# Antibody Fv variants against an ACT domain-containing protein from Methanonatronarchaeia

Target sequence: MKLVKQVSVFLKNQPGELARLFKEIDDGGIDVSAFEIAEAGDFGVIRLITPEPERLKQKLGASDYTVSEVRVISINSGDVSRASAILGRSDINIEYAYSACHIDGENRVIMKVDDPEAGLNAIKK

Starting Fv, numbered sequentially along each chain: VH: QVQLVQSGAEVKKPGSSVKVSCKASGGFIRRNYISWVRQAPGQGLEWMGGIIPFLDFTNYAQKFQGRVTITADESSAYMELSSLRSEDTAVYYCATDGSDNKGLYDAYWGQGTLVTVSS VL: DIQMTQSPSTLSASVGDRVTITCRASQNVDNYLAWYQQKPGKAPNLLIYKASNLQTGVPSRFSGSGSGTEFTLTISSLQPDDLATYYCQQVLPPATFGQGTKVEVK

Predicted structure:
């Protein structure tokens, strides 16, 4: 269980935009461990997890993508029931979550919570 | 139908910071794109930055990068501008796309907040 | 950041004239463009979104056209209430405004 950086990237909701983004990432030799698209009508924000968030931000910024970041909790998928119960008892809200496969040979779940440090501390006990 | 009500006018000294609030009434700010725009006396509109709270997405104009911080809670957005100088004297607006899901287009504007920076 | 250039900066016209304001983007913005009207002492009002869509409550004499890098706001028959400053804005983050076009009575 650990805090990781999520990189959020603005995308137009048009054909080929995702493929163009991943081509830039692949050209940079940067692995993506998980991603999710949050749709908002004629645009979306892609949420990306990578071992190298600073390299990813730098590569995408150099390619004129608009990016931001937020801290999220990464846990093993087998811990989701226990972690969600602990967060609930600690009055820490889970804003969204998505799954990722084969991060370090493990199935992982990415959780954005309202207090990442407190949430991680609660779950680690 | 979104109404945006901003905090009152402020007079600040150079080198200080200002934080302007923007409260949404009659709607949810969480799912909306909230922009901050300023206008110096006799000048045009200048986009400062924006936030989409639900998407964890915040972005700033290059000119303000490092001096501006935009945040939001469920009903309000906030813009903080640091290291103020006299050329930061302007009316500061918040604006939003409102409840009709126009996305990035600012259909609803706050009343404006005059910030005066003088020694 | 994408630069937006409006033309002209100032325009003198008579009531009833057809008014055309142009806006050029430094790079392709597809149809992610808005037009605003601002009267002195007031916040801007949205006129056009997505380059050509008329905002609710805006008179039909206003129209927008263009895509990519070239855009036009047209007022088919200028009315006294239309004397204002007009701004284009590309809305892709980070957004940018044009410098504005002041419409004045001749």
């Amino acid at each position: 269980m650990k805090l990781v950086k999520q990189v959020s990237v603005f995308l137009k909701n048009q054909p080929g935009e995702l493929a163009r983004l991943f081509k830039e990432i692949d050209d940079g030799g940067i692995d993506v461990s998980a991603f999710e698209i949050a749709e908002a009508g004629d645009f979306g924000v892609i949420r990306l997890i990578t071992p190298e968030p600073e390299r990813l931000k730098q590569k995408l910024g150099a390619s004129d993508y608009t990016v931001s970041e937020v801290r999220v909790i990464s846990i093993n998928s087998g811990d989701v029931s226990r972690a969600s119960a602990i967060l609930g008892r600690s009055d820490i809200n889970i804003e969204y979550a998505y799954s990722a496969c084969h991060i370090d040979g493990e199935n992982r779940v990415i959780m954005k919570v309202d207090d990442p440090e407190a949430g991680l501390n609660a779950i680690k006990k | 139908q979104v109404q945006l009500v901003q905090s009152g006018a402020e007079v600040k000294k150079p080198g200080s910071s200002v934080k302007v609030s923007c409260k949404a009434s009659g709607g949810f700010i969480r799912r909306n794109y909230i922009s901050w725009v300023r206008q110096a006396p006799g000048q045009g509109l200048e986009w400062m930055g924006g936030i989409i709270p639900f998407l964890d997405f915040t972005n700033y104009a290059q000119k303000f990068q490092g001096r501006v911080t935009i945040t939001a809670d469920e009903s309000s957005a906030y813009m903080e501008l640091s290291s103020l100088r006299s050329e930061d004297t302007a009316v500061y607006y918040c604006a939003t796309d409102g409840s009709d899901n126009k996305g990035l287009y600012d259909a609803y504007w706050g009343q404006g907040t005059l910030v005066t920076v003088s020694s | 950041d994408i630069q937006m250039t409006q033309s002209p900066s100032t325009l003198s016209a008579s009531v009833g004239d057809r008014v055309t304001i142009t806006c050029r983007a430094s790079q392709n913005v597809d149809n992610y463009l808005a037009w605003y009207q601002q009267k002195p002492g007031k916040a801007p009002n949205l006129l056009i979104y997505k380059a050509s869509n008329l905002q609710t409550g805006v008179p039909s004499r206003f129209s927008g056209s263009g895509s990519g890098t070239e855009f036009t706001l047209t007022i088919s028959s200028l009315q006294p209430d239309d004397l204002a400053t007009y701004y284009c804005q590309q809305v892709l983050p980070p957004a940018t405004f044009g410098q504005g076009t002041k419409v004045e009575v001749k």

All structures and binding effects described here are predicted by computer, and none has been measured.

## CDR-H2 and the target's strands

The first variant pairs VH I52A with VH F57L. In the starting Fv, Ile52 rests against target Phe43, and Phe57 lies across target Phe10, Val45, Thr66 and Val67. The variant ranks far worse than the start, which stays the best design so far. No reliable complex emerges. Both swaps shrink hydrophobic side chains, so lost packing is a plausible cause.

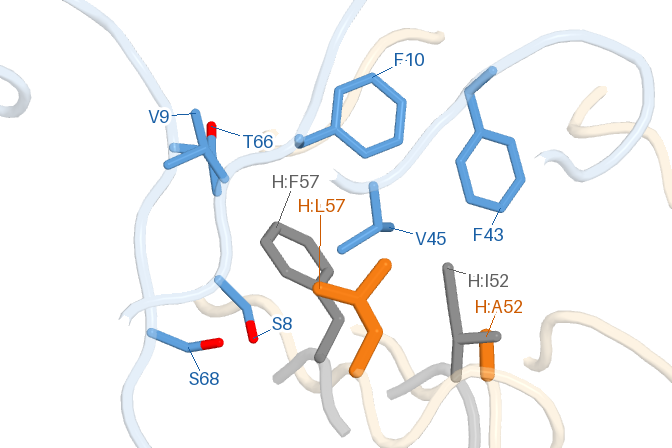
VH F57L and I52A near target Phe10, Phe43 and Val45, with old side chains gray, new ones orange and target residues blue. The close-ups each come from a single predicted structure, whose polar contacts are dashed; the text counts only contacts that most of the models share.

Next come VH L55F, G103D and L104Q. Leu55 contacts target Val45, Gly103 grazes target Phe43, and Leu104 sits against target Phe10 and Phe43. This set underperforms badly in silico, and its placement is uncertain. Polar groups may suit the target's aromatic rings poorly, or the larger residue at 55 may not fit.

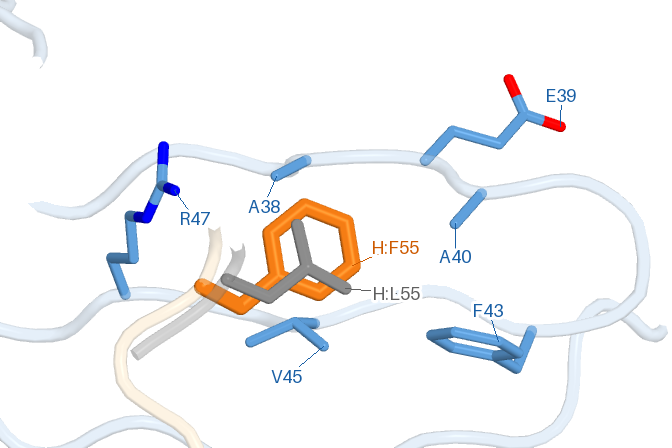
VH L55F beside target Ala38, Phe43 and Val45.

VH D56E is tried with VH N59L. Asp56 forms a salt bridge with target Lys112, hydrogen bonds to Tyr96 and, through a backbone bond, Ser68, and lies near Val70 and the like-charged Glu95. VH Asn59 touches target Thr66. The pair ranks far worse and yields no dependable structure. Glutamate keeps the charge, but its extra length could upset this polar network.

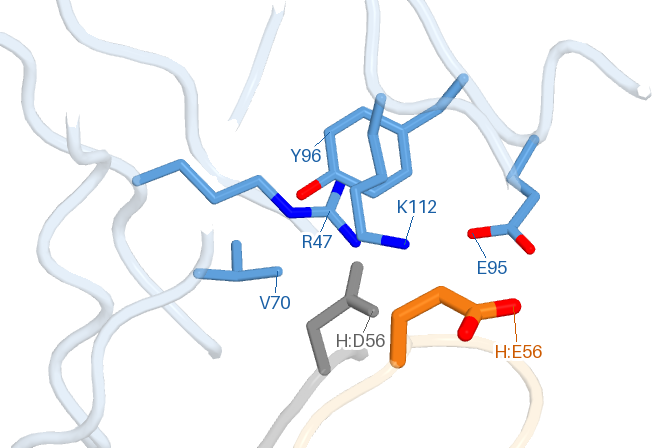
VH D56E near target Glu95, Tyr96 and Lys112.

## CDR-L1 and the surface around target Lys12

Another variant combines VH F57L with VL D30E and Y32A. VH Phe57 covers the target's Phe10 and Val45 patch, VL Asp30 pairs with target Lys12, and VL Tyr32 contacts target Lys12 and Asp42, hydrogen bonding to the latter's backbone. The result is a steep fall in rank, without a trustworthy model. Removing two aromatic rings probably costs too much contact, and the effect of Glu30 cannot be separated.

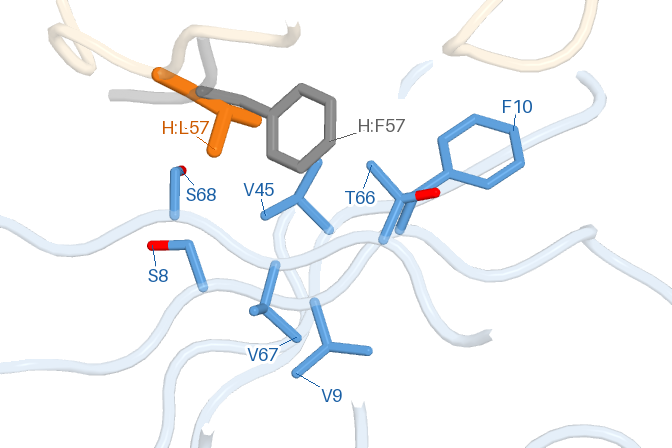
VH F57L near target Phe10, Val45 and Thr66, with the variant laid onto the earlier design's pose.

VH D97S and VL Y32W follow. VH Asp97 has no lasting target contact, while VL Tyr32 leans on target Lys12 and Asp42. This variant outperforms the start in silico and becomes the best design so far, with both swaps carried forward.

Trp32 lies against target Asp42 and Phe43, without the tyrosine's hydrogen bond. VH Leu55 gains target Ala38 and Phe43, and VH Phe57 gains Ser8, while backbone bonds from VH Phe54 to target Arg47 and VH Asp56 to target Ser68 disappear. The broader indole may improve packing, although Ser97, still off the interface, could help indirectly.

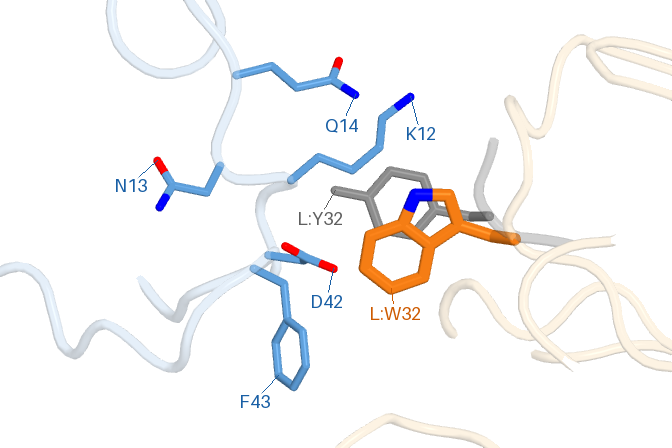
VL Y32W beside target Lys12, Asp42 and Phe43.

On this new background, VH F57L is paired with VL D30N. Phe57 now spans target Ser8, Val9, Phe10, Val45 and Thr66 to Ser68, and Asp30 has a salt bridge to target Lys12 and a hydrogen bond to Gln14. The variant ranks far below the best design so far and cannot be placed with confidence. Leucine would cover less of the strands and asparagine cannot form a salt bridge, so either could be responsible.

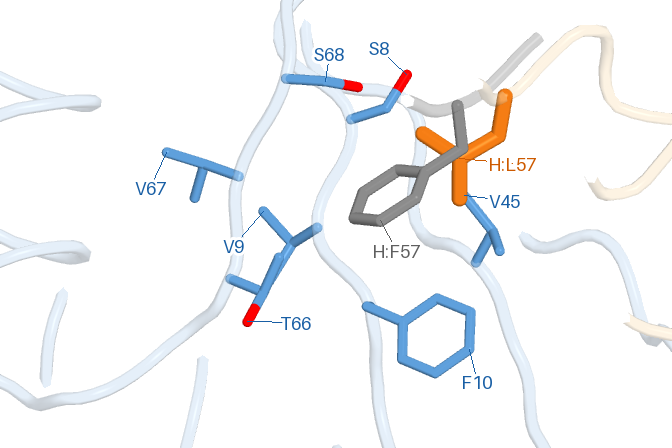
VH F57L against target Ser8, Phe10, Val45 and Val67.

## The CDR-H2 tip and its neighbors

The next swaps are VH L55I and T58S. Leu55 nestles among target Ala38, Ala40, Phe43 and Val45, with a backbone hydrogen bond to Arg47, and Thr58 makes a backbone bond to target Ser68. Together they rank worse. Ile55 keeps Ala38, Val45 and the Arg47 bond but loses Ala40 and Phe43, and Ser58 only brushes target Val67 and Ser68. Branching closer to the backbone may keep isoleucine from filling leucine's space.

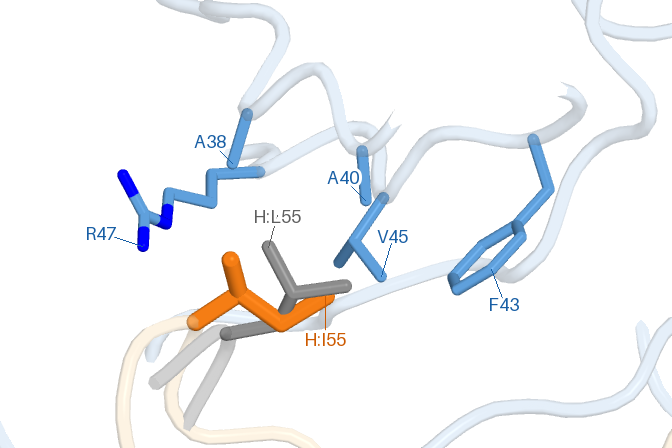
VH L55I among target Ala38, Ala40, Phe43 and Val45.

VH L55M, F57W and L104I alter hydrophobic residues together: Leu55 by target Ala38 and Phe43, Phe57 across the strands, and Leu104 on target Phe10 and Phe43. The combination underperforms in silico.

Met55 loses Phe43 and its Arg47 bond, and Ile104 keeps only Phe10. Trp57 hydrogen bonds to the target's Thr66 backbone but leaves Val67 and Ser68. VL Trp32 also parts from Phe43, and VL Pro93 loses its backbone bond to Thr66. New contacts from VH Arg31, Phe54 and Asp56 apparently do not compensate, and the retreat from target Phe43 is one likely cost.

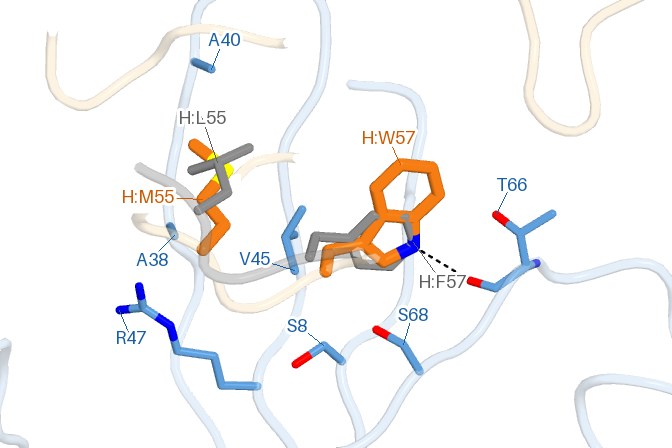
VH F57W and L55M near target Ser8, Ala38, Val45 and Thr66.

VH T58N is combined with VL L92I. Thr58 supplies the backbone bond to target Ser68, and Leu92 touches target Phe10 and Lys12. The ranking is essentially unchanged, and neither swap is kept. Asn58 only skims Ser68, and Ile92 keeps Lys12 alone. VL Trp32 picks up Phe10, perhaps offsetting the loss, and the Ser68 bond appears dispensable here.

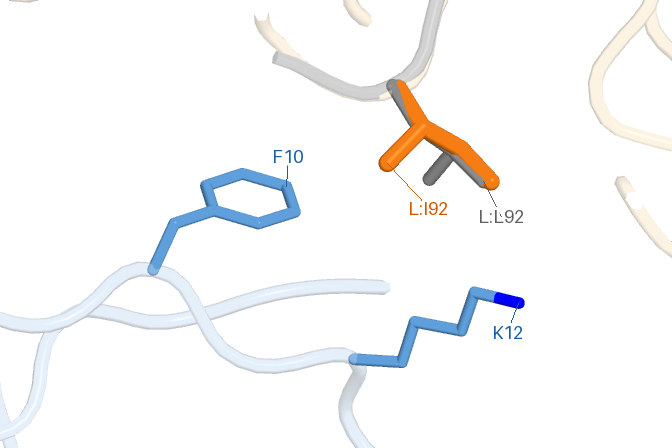
VL L92I beside target Phe10 and Lys12.

## The VL loops and the charged contacts

VH S97D and VL W32Y restore starting residues, alongside VL V91I. Of the outgoing side chains, only Trp32 steadily touches the target, at Asp42 and Phe43. The variant ranks worse. Tyr32 contacts only target Lys12, Asp97 and Ile91 make no stable contact, and VH Thr58 loses its bond to target Ser68. This supports a preference for tryptophan at VL 32 without isolating it.

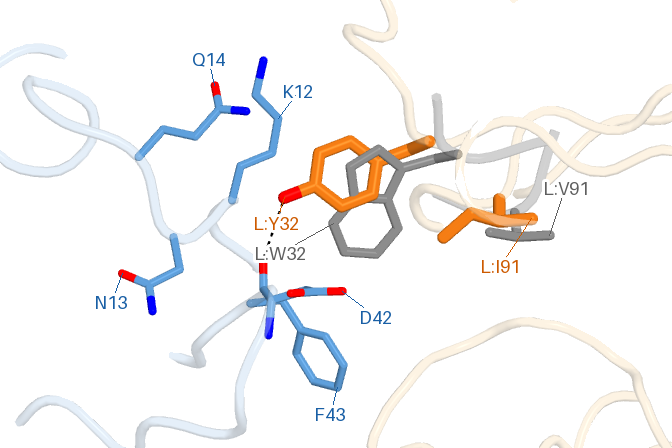
VL W32Y and V91I, shown with target Lys12, Asp42 and Phe43.

VH D56E returns with VL D30L and L92P. VH Asp56 and VL Asp30 pair with target Lys112 and Lys12 respectively, and VL Leu92 rests on target Phe10 and Lys12. The variant underperforms by a wide margin, with no credible binding geometry. Leu30 removes a charge, Pro92 constrains the backbone and Glu56 lengthens a well-connected side chain, and any of these might disrupt docking.

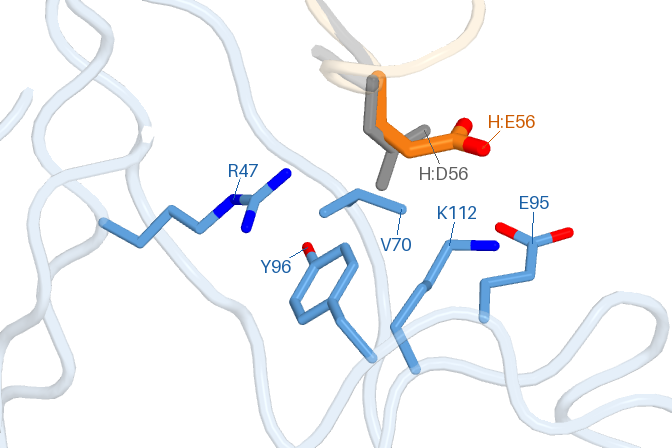
VH D56E alongside target Val70, Tyr96 and Lys112.

The following pair is VH N101D and VL D30E. Asn101 makes no consistent target contact, whereas Asp30 engages target Lys12 and Gln14. The pair ranks better, and both swaps enter the best design so far. Glu30 retains the salt bridge and hydrogen bond and also packs along Lys12, plausibly through its extra methylene. Asp101 remains clear of the target, so contacts cannot explain any share it has in the gain.

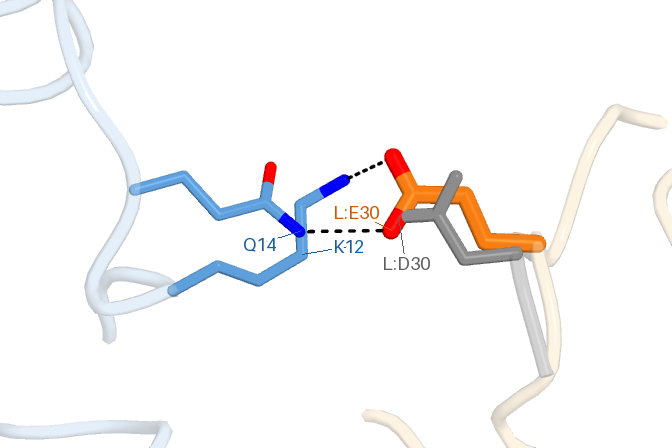
VL D30E with target Lys12 and Gln14.

VH L55F and D56F are then tried with VL L92I. Leu55 occupies the target's Ala38 to Val45 patch, Asp56 bonds to target Tyr96 and Lys112, and Leu92 contacts target Phe10 and Lys12. In silico, this set underperforms heavily.

Phe56 lies against target Glu95, Tyr96 and Lys112 but can make neither of the aspartate's bonds. Phe55 loses Phe43 and the Arg47 bond, Ile92 keeps only Phe10, and VL Trp32 leaves Phe43, though VH Arg31 gains Ala40. Since L92I appeared in a variant with unchanged rank, the VH swaps are the likelier cause.

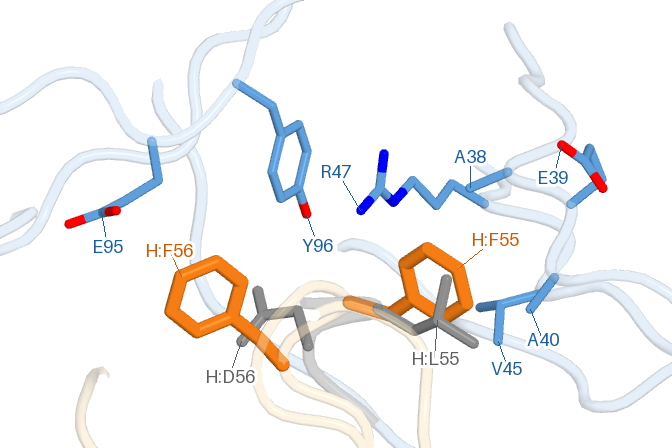
VH L55F and D56F near target Ala38, Val45, Glu95 and Tyr96.

## The VH loops around target Glu39 and Ala40

VH F28S, Y33A and D100R all replace residues with no persistent target contact. The variant outperforms the best design so far in silico and takes its place, keeping all three swaps. Arg100 forms a salt bridge with target Glu39, while Ser28 and Ala33 stay off the interface. A long, positive side chain near this acidic stretch is the most direct explanation, although the CDR-H1 swaps may contribute.

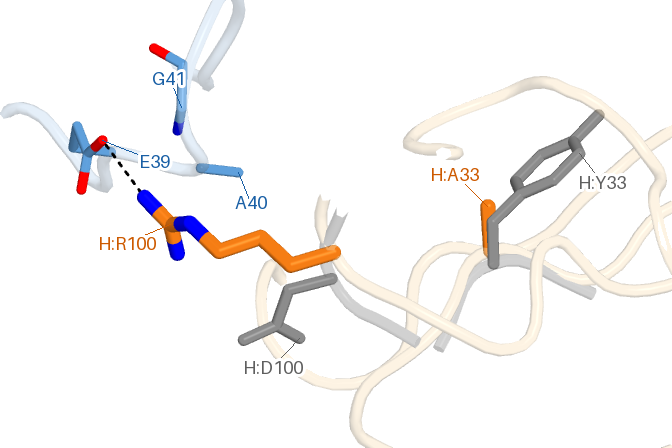
VH D100R and Y33A, shown with target Glu39, Ala40 and Gly41.

VH L55V is paired with VL P93D. Leu55 reaches target Ala38, Ala40, Phe43 and Val45, and Pro93 contacts target Phe10 and Thr66, with a backbone bond to the latter. Rank drops sharply, and the complex is too uncertain to interpret. Valine may be too short for the patch, and aspartate would bring a charge beside Phe10 while loosening the loop.

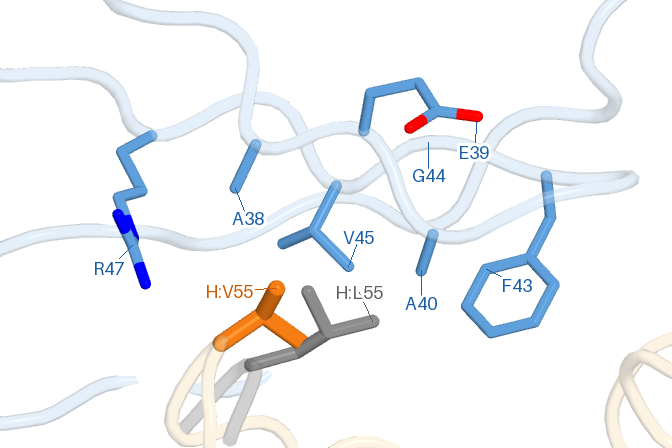
VH L55V near target Ala38, Ala40, Phe43 and Val45.

VH D101R and K102D come with VL E30D. Neither VH residue has a steady target partner, while Glu30 packs and pairs with target Lys12 and hydrogen bonds to Gln14. This variant ranks worse. Arg101 bridges to target Glu39, but VH Arg100 loses that bridge, so the interaction merely moves. Asp102 sits near the like-charged target Asp42, and Asp30 keeps only its salt bridge. Repulsion and reduced contact probably both matter.

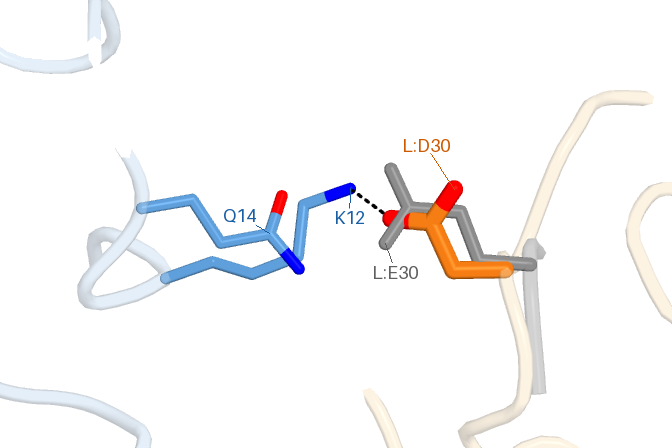
VL E30D next to target Lys12 and Gln14.

VH L55Y and N59H are combined with VL E30T. Leu55 fills its hydrophobic patch, Asn59 touches target Thr66, and Glu30 holds target Lys12 and Gln14. The variant ranks far worse.

Tyr55 hydrogen bonds to the target's Glu39 backbone but loses Phe43 and the Arg47 bond. His59 keeps Thr66, and Thr30 scarcely reaches Lys12. CDR-H2 contacts also rearrange: Ile52 gains target Phe43, and Phe54 and Asp56 gain backbone bonds, but Phe54 leaves target Ala40 and Phe57 leaves Ser8 and Val9. The missing salt bridge and a loop shifted by the bulky tyrosine are both plausible causes.

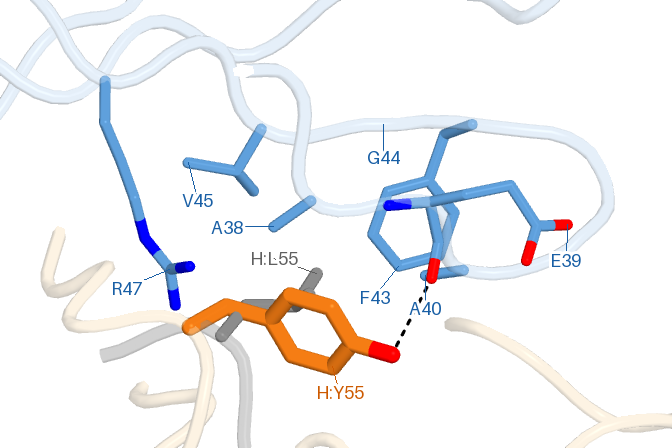
VH L55Y near target Ala38, Glu39, Phe43 and Arg47.

## What the target favors

The best design overall carries VH F28S, Y33A, D97S, D100R and N101D with VL D30E and Y32W. It ranks far better than the start, and its predicted interface is moderately confident.

Final sequence: VH: QVQLVQSGAEVKKPGSSVKVSCKASGGSIRRNAISWVRQAPGQGLEWMGGIIPFLDFTNYAQKFQGRVTITADESSAYMELSSLRSEDTAVYYCATSGSRDKGLYDAYWGQGTLVTVSS VL: DIQMTQSPSTLSASVGDRVTITCRASQNVENWLAWYQQKPGKAPNLLIYKASNLQTGVPSRFSGSGSGTEFTLTISSLQPDDLATYYCQQVLPPATFGQGTKVEVK

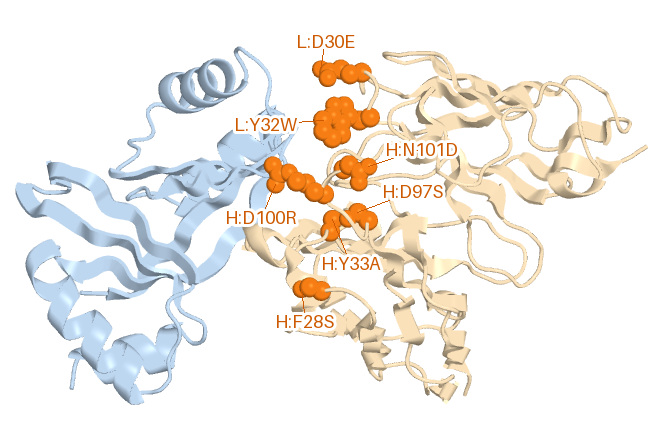
The whole final complex, with the target pale blue, the binder pale orange and side chains that differ from the start as orange spheres.

The predictions favor a hydrophobic center over target Phe10, Phe43 and Val45. Phenylalanine at VH 57 spans the strands, leucines at VH 55 and 104 meet Phe43, and tryptophan at VL 32 reaches Phe43 and its neighbor Asp42. VL Leu92 and Pro93 cover Phe10, with isoleucine apparently tolerated at 92.

Around that center, they favor complementary charges of suitable length: aspartate at VH 56 for target Lys112 and Tyr96, glutamate at VL 30 for target Lys12 and Gln14, and arginine at VH 100 for target Glu39.

The predictions discourage reshaping VH Leu55, Asp56 or Phe57, since every variant that does so ranks worse, even with conservative swaps. They also argue against removing the charge at VL 30, making VH 104 polar, or placing an acid at VH 102 near target Asp42. Because swaps always come in groups, these preferences are inferred from patterns across variants, and none is established for a single residue.